# Editing a minibinder against a head-tail connector protein

The binder covers a largely helical surface of a head-tail connector protein from Eubacteriales, where nonpolar side chains lie beside a cluster of charged ones. Nothing described here has been made or assayed: structures and binding effects alike are computed predictions.

Target sequence, possibly a single domain: MELIDDAMQYAHAEESKDQVQPLFDAVYAYITNAIEEKDPEKNDNNPIFRLAVKMLFAQWYDDRSQEKGLSKLAFGLRAVIDQIQNGSGGDENAGG

Starting binder: SEEEEEAEELAGILEGMLEYLRAVRDDEESEFSEVARDPRKRRRYATAYRTLRRRFPDYSDEEDVRAVLDIYARLLSA

The 78-residue binder meets the target mainly through its first and fourth helices. Each design edits the running best, initially this starting binder, and is compared with it. Edited residues always belong to the binder, and their contact partners to the target.

## Leu52→Met + Tyr59→His

Leu52, in the third helix, touches the target's Leu51; Tyr59, in a loop, has no lasting contact. The pair is predicted to weaken binding greatly, and no reliable pose emerges. Flexible methionine may fit Leu51 less snugly, though neither edit is isolated.

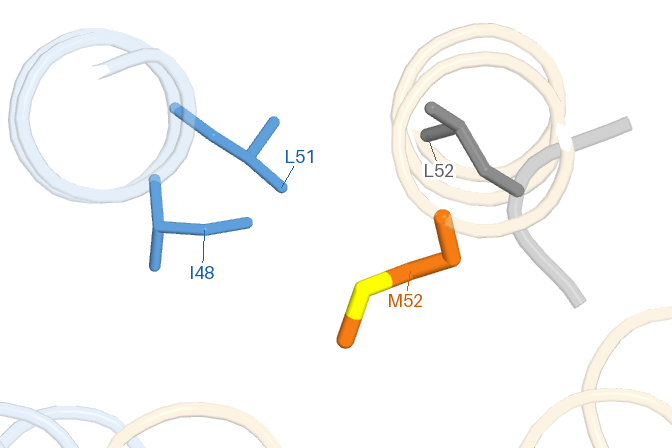
Leu52→Met beside target Ile48 and Leu51, with the old side chain gray, the new one orange and target residues blue. Throughout, dashed lines are the polar contacts of just the one model drawn; the text counts only contacts that most of the models share.

## Ile13→Val + Arg22→Trp

Ile13 rests on Met55, while Arg22 touches Ile35 and hydrogen-bonds to the Ala34 backbone. This design is predicted to bind far more weakly, with its placement uncertain. Valine may fall short of Met55, or tryptophan may crowd Ile35.

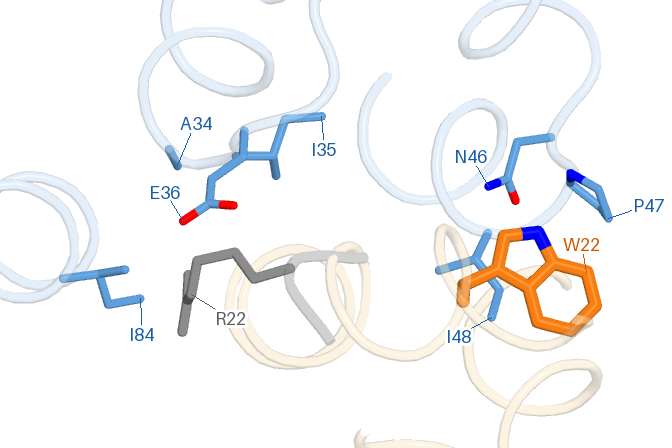
Arg22→Trp, overlaid on the earlier pose, near target Ala34, Ile35 and Glu36.

## Arg22→Tyr + Val65→Leu

Arg22 meets Ala34 and Ile35, and Val65 contacts Leu51. The edits are predicted to be harmless but bring no gain, so the starting binder remains the running best. Tyr22 loses the hydrogen bond, keeps Ile35 and reaches Ile84 and Ser88, while Leu65 only grazes Leu51. Gains and losses may cancel.

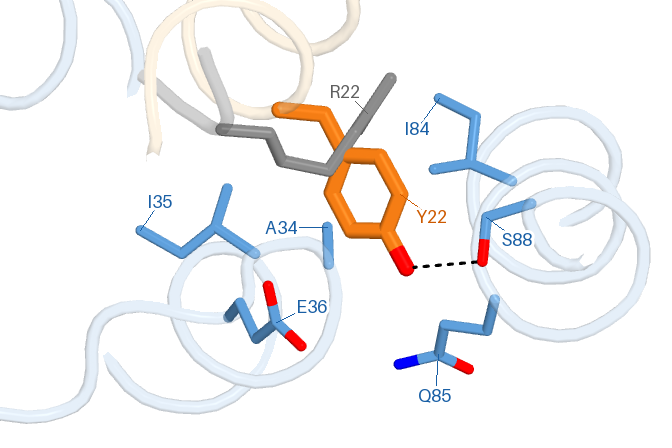
Arg22→Tyr near target Ala34, Ile35, Ile84 and Ser88.

## Phe56→Leu + Val68→Thr

Phe56 lies against Met55, and Val68 against Pro47, Ile48 and Leu51. The combination is predicted to be very harmful, leaving no dependable pose. Threonine resembles valine in shape, but its hydroxyl probably suits these nonpolar neighbours poorly; losing the ring at 56 may also matter.

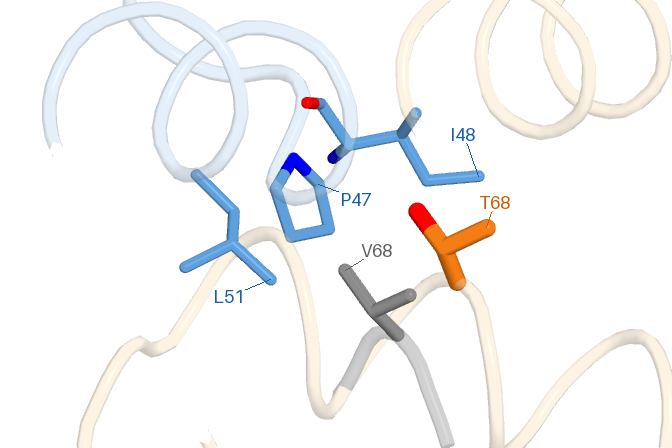
Val68→Thr, overlaid on the earlier pose, with target Pro47, Ile48 and Leu51.

## Leu52→His + Tyr59→Phe

Leu52 contacts Leu51, whereas Tyr59 has no steady partner. Binding is predicted to weaken sharply, and the binder cannot be placed with confidence. A polar histidine against the target's leucine is a plausible cause.

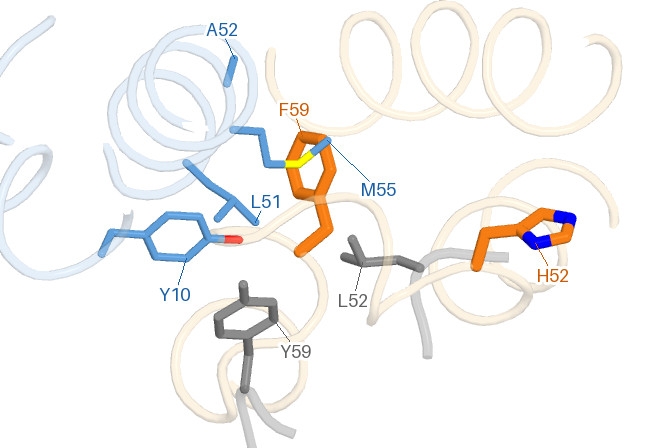
Leu52→His and Tyr59→Phe, overlaid on the earlier pose, near target Tyr10, Leu51 and Met55.

## Leu21→Ala + Arg22→Gln + Tyr59→Gln + Val68→Ile

Leu21 touches Ile35, Ile48 and Phe49; Arg22 meets Ala34 and Ile35; Val68 covers Pro47, Ile48 and Leu51; Tyr59 lacks a partner. Together the edits are predicted to be severely harmful, and the pose is unresolved. Alanine could leave a cavity at 21, among several possible causes.

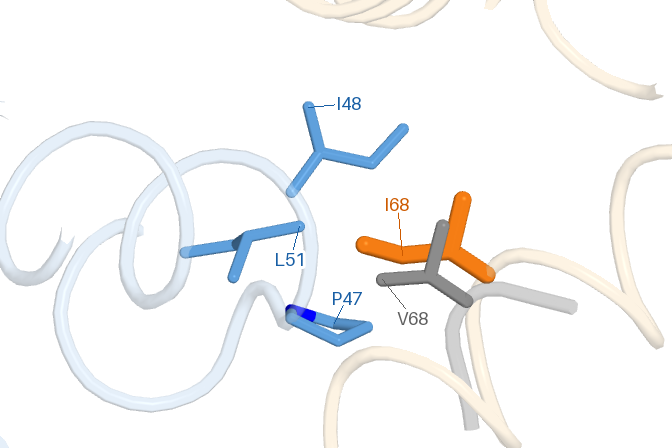
Val68→Ile beside target Pro47, Ile48 and Leu51.

## Tyr59→Phe + Ala67→Tyr

Tyr59 makes no stable contact, and Ala67 sits against Pro47. The result is predicted to bind much more weakly, without a trustworthy arrangement. There may be too little room for a ring beside Pro47, although Phe59 cannot be excluded.

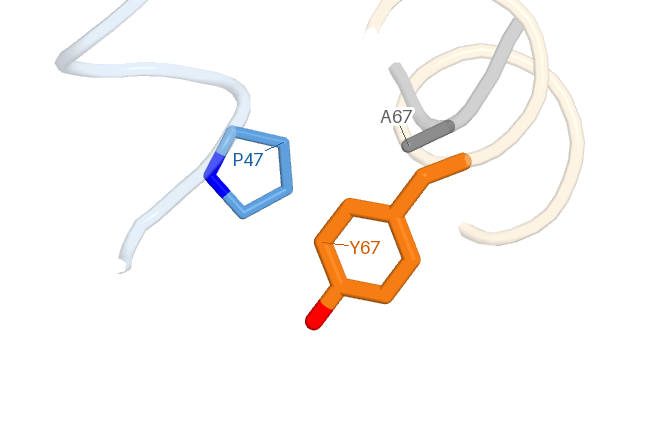
Ala67→Tyr, overlaid on the earlier pose, at target Pro47.

## Leu21→Tyr + Glu62→Trp

Leu21 nestles among Ile35, Ile48 and Phe49. Glu62 touches Tyr10 and forms a salt bridge with Lys54, close to the like-charged Asp6. These edits are predicted to weaken binding drastically, and no convincing complex forms in the model. Tryptophan cannot keep the salt bridge, and tyrosine may overfill the site at 21.

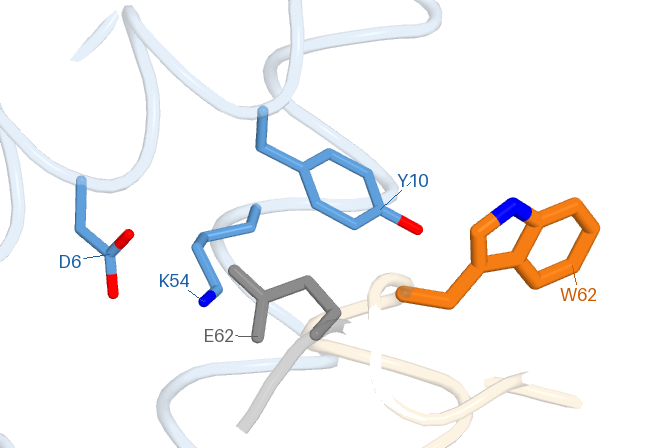
Glu62→Trp, overlaid on the earlier pose, with target Asp6, Tyr10 and Lys54.

## Ala7→Gly + Tyr20→Phe + Leu21→Phe + Glu62→Thr

Ala7 touches Leu73, Tyr20 touches Ile48, and Leu21 meets Ile35, Ile48 and Phe49; Glu62 engages Tyr10 and Lys54. The set is predicted to be very harmful, with the pose left in doubt. Again a ring at 21 accompanies loss of the charge at 62, and glycine may also loosen the helix.

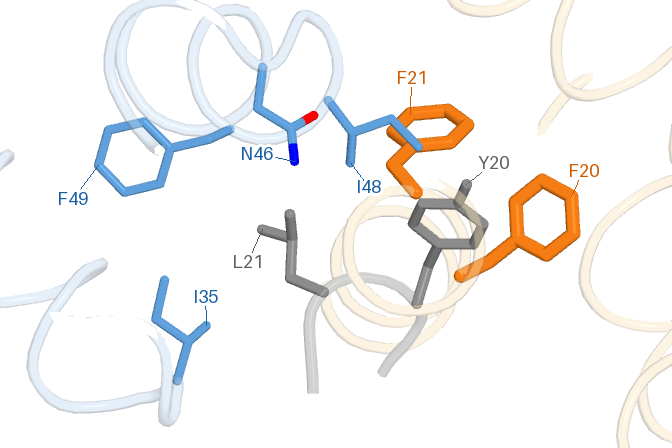
Leu21→Phe and Tyr20→Phe, overlaid on the earlier pose, near target Ile35, Ile48 and Phe49.

## Glu3→Lys + Ala7→Leu + Leu14→Lys + Phe56→Val

Glu3 has no steady partner, Ala7 contacts Leu73, Leu14 meets Ala52, Met55 and Leu77, and Phe56 touches Met55. This design is predicted to bind far more weakly and finds no settled position. Burying lysine's charge among the nonpolar partners of position 14 is one likely cost.

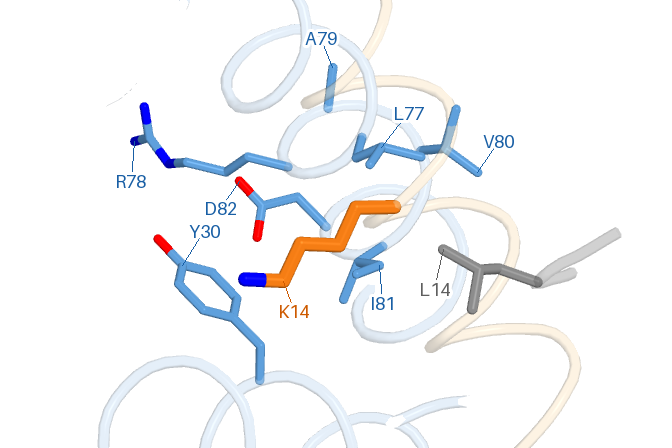
Leu14→Lys, overlaid on the earlier pose, near target Leu77, Val80 and Ile81.

## Ala7→Lys + Ile71→Val

Ala7 lies against Leu73, and Ile71 against Ile48. The pair is predicted to be strongly harmful, yielding no credible pose. Lysine may sit poorly beside Leu73, while the shorter valine could lose its hold on Ile48.

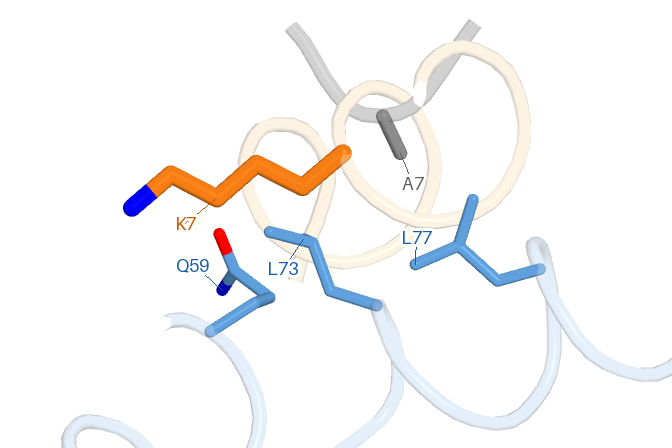
Ala7→Lys, overlaid on the earlier pose, with target Gln59, Leu73 and Leu77.

## Ala11→Met + Asp26→Lys + Phe56→Tyr + Asp64→Trp

Ala11 brushes Leu77, Asp26 lies near the like-charged Glu37, and Phe56 contacts Met55. Asp64, though close to Asp6, forms salt bridges with Arg50 and Lys54. The edits are predicted to weaken binding greatly, and placement becomes unreliable. Losing those bridges may outweigh any relief of charge repulsion.

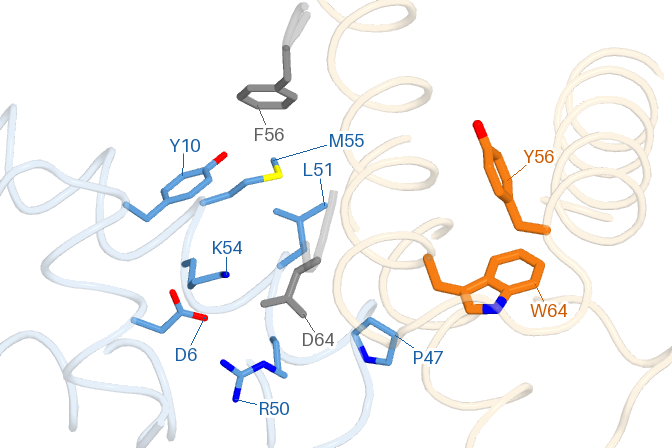
Asp64→Trp and Phe56→Tyr, overlaid on the earlier pose, near target Arg50, Lys54 and Met55.

## Arg25→Asn + Asp64→Tyr

Arg25 has no lasting contact, while Asp64 pairs with Arg50 and Lys54. This combination is predicted to be severely harmful, with no clear pose. The likelier cause is the loss of a negative charge facing those basic residues.

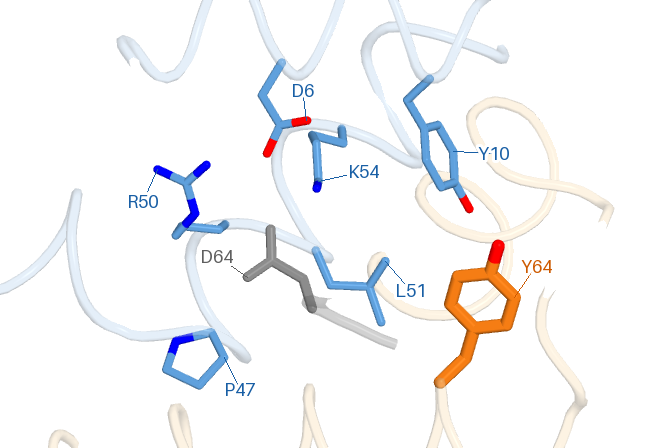
Asp64→Tyr, overlaid on the earlier pose, with target Asp6, Arg50 and Lys54.

## Glu4→Leu + Met17→Leu

Glu4 has no steady partner; Met17 spans Ile48, Leu51, Ala52 and Met55. The design is predicted to bind more tightly and becomes the running best. Leu17 keeps Ile48, Leu51 and Ala52 but releases Met55, and Leu4 stays out of contact. The binder's Leu18 trades Ala34 for Ile84, and its Leu14 leaves Met55. Leucine, less flexible than methionine, may fit this patch better, though the edits are not separated.

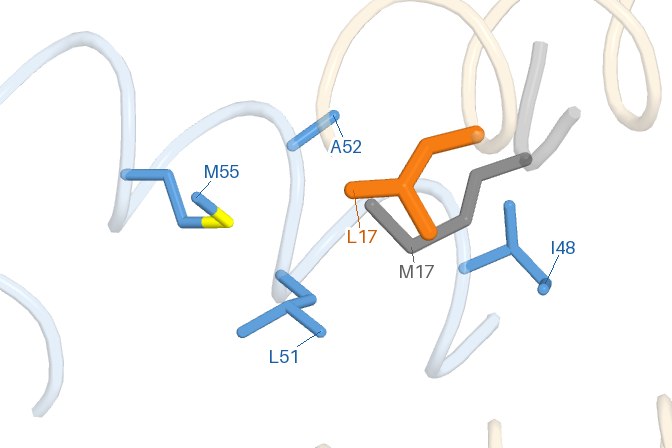
Met17→Leu among target Ile48, Leu51, Ala52 and Met55.

## Tyr20→Phe + Ala23→Asp

Tyr20 leans on Ile48, and Ala23 makes no stable contact. The pair is predicted to strengthen binding, and both edits join the running best. Phe20 still touches Ile48, and Asp23 gains no partner. Dropping a hydroxyl may suit this nonpolar spot, but the unchanged contacts do not explain the gain.

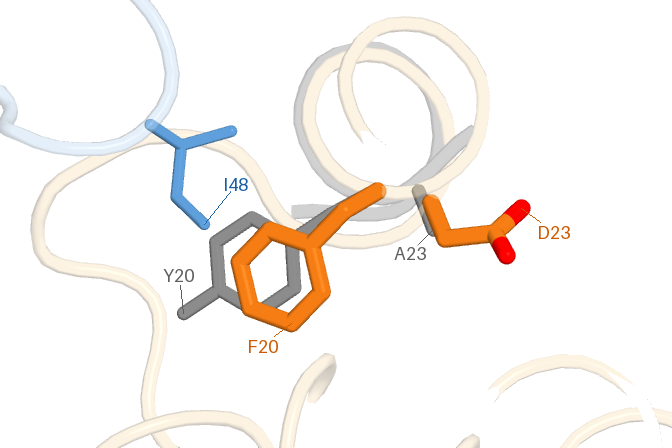
Tyr20→Phe and Ala23→Asp, with target Ile48.

## Ile13→Thr + Leu18→Glu + Leu21→Ala + Asp64→Ser

Ile13 contacts Met55; Leu18 meets Ile31 and Ile84; Leu21 touches Ile35, Ile48 and Phe49; Asp64 touches Pro47 and bridges to Arg50 and Lys54. Binding is predicted to weaken sharply, and the model offers no secure pose. Stripping away nonpolar surface and the salt bridges together probably removes too much of the interface.

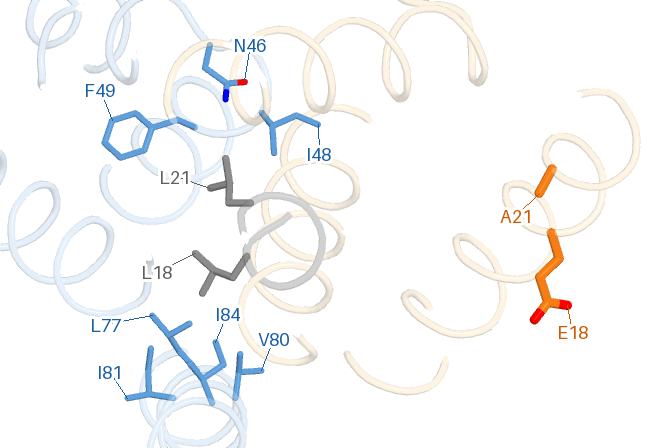
Leu18→Glu and Leu21→Ala, overlaid on the earlier pose, near target Ile48, Phe49 and Ile84.

## Ala11→Gln + Leu14→Ile + Arg44→Gln + Tyr59→His

Ala11 now rests on Gly76, and Leu14 on Ala52, Leu56 and Leu77; Arg44 and Tyr59 have no steady partners. The set is predicted to be helpful and is carried forward as the running best. Ile14 contacts Met55 and Leu56, Gln11 skims Gln59 and Leu73, and Gln44 and His59 remain free. The binder's Leu18 loses Ile84. Isoleucine's branching may suit Met55, but no edit can be credited alone. Tolerance of His59 here hints that Met52 was the earlier liability.

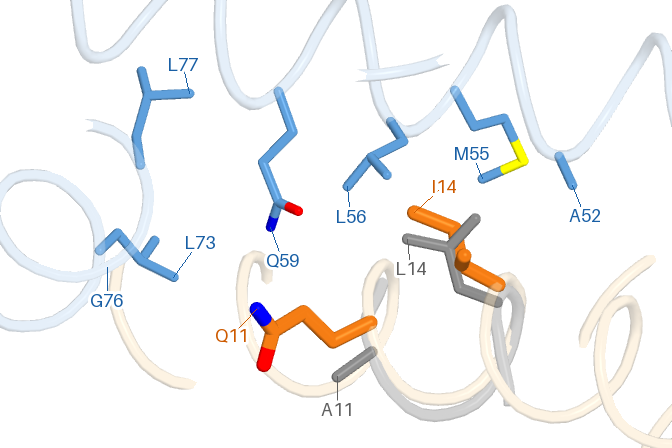
Leu14→Ile and Ala11→Gln near target Met55, Leu56, Gln59 and Leu73.

## Leu10→Ile + Val24→Gly

Leu10 now only grazes Met55, and Val24, in a loop, has no lasting contact. This design is predicted to bind much more weakly, so the running best stands. Ile10 touches Gln59, while Gly24 has no partner. The contacts give no clear explanation; glycine may make the loop too flexible.

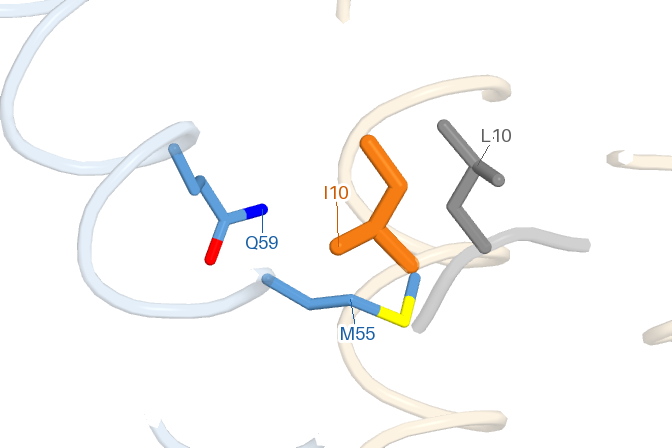
Leu10→Ile with target Met55 and Gln59.

## The resulting binder and the target's preferences

The best design overall carries Glu4→Leu + Ala11→Gln + Leu14→Ile + Met17→Leu + Tyr20→Phe + Ala23→Asp + Arg44→Gln + Tyr59→His. It is predicted to bind far more tightly than the starting binder, through a confidently modelled interface.

Final sequence: SEELEEAEELQGIIEGLLEFLRDVRDDEESEFSEVARDPRKRRQYATAYRTLRRRFPDHSDEEDVRAVLDIYARLLSA

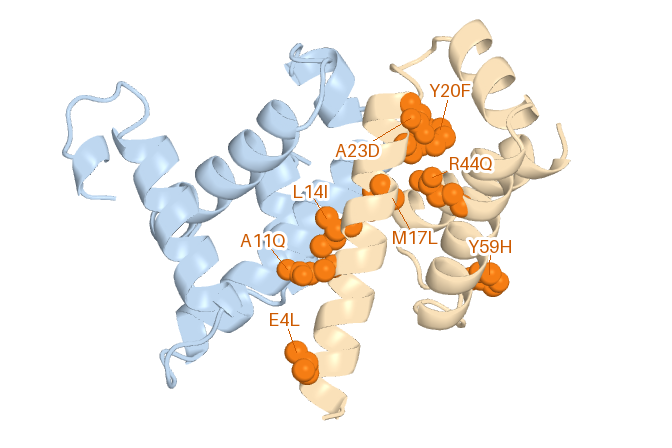
The final complex, with the target pale blue, the binder pale orange and side chains that differ from the start as orange spheres.

Since every design combines edits, preferences at single positions are inferences. The predictions favor nonpolar cover for the target's Ile48 and Leu51, supplied by the binder's Leu17, Phe20, Leu52, Val65, Val68 and Ile71. Along the first helix, they favor isoleucines at 13 and 14 against Met55, and leucines at 18 and 21 against Ile31, Ile35 and Phe49. A small residue at 67 suits Pro47, and Phe56 ends up against Tyr10. Acidic side chains at 62 and 64 complement the target's Lys54 and Arg50, despite nearby Asp6. Position 22 keeps arginine, although tyrosine appears tolerable alongside Leu65.

The predictions disfavor designs that put polar or charged groups at 14, 18, 52 or 68, shrink Leu21 or replace it with a ring, add bulk at 67, or remove the negative charges at 62 and 64.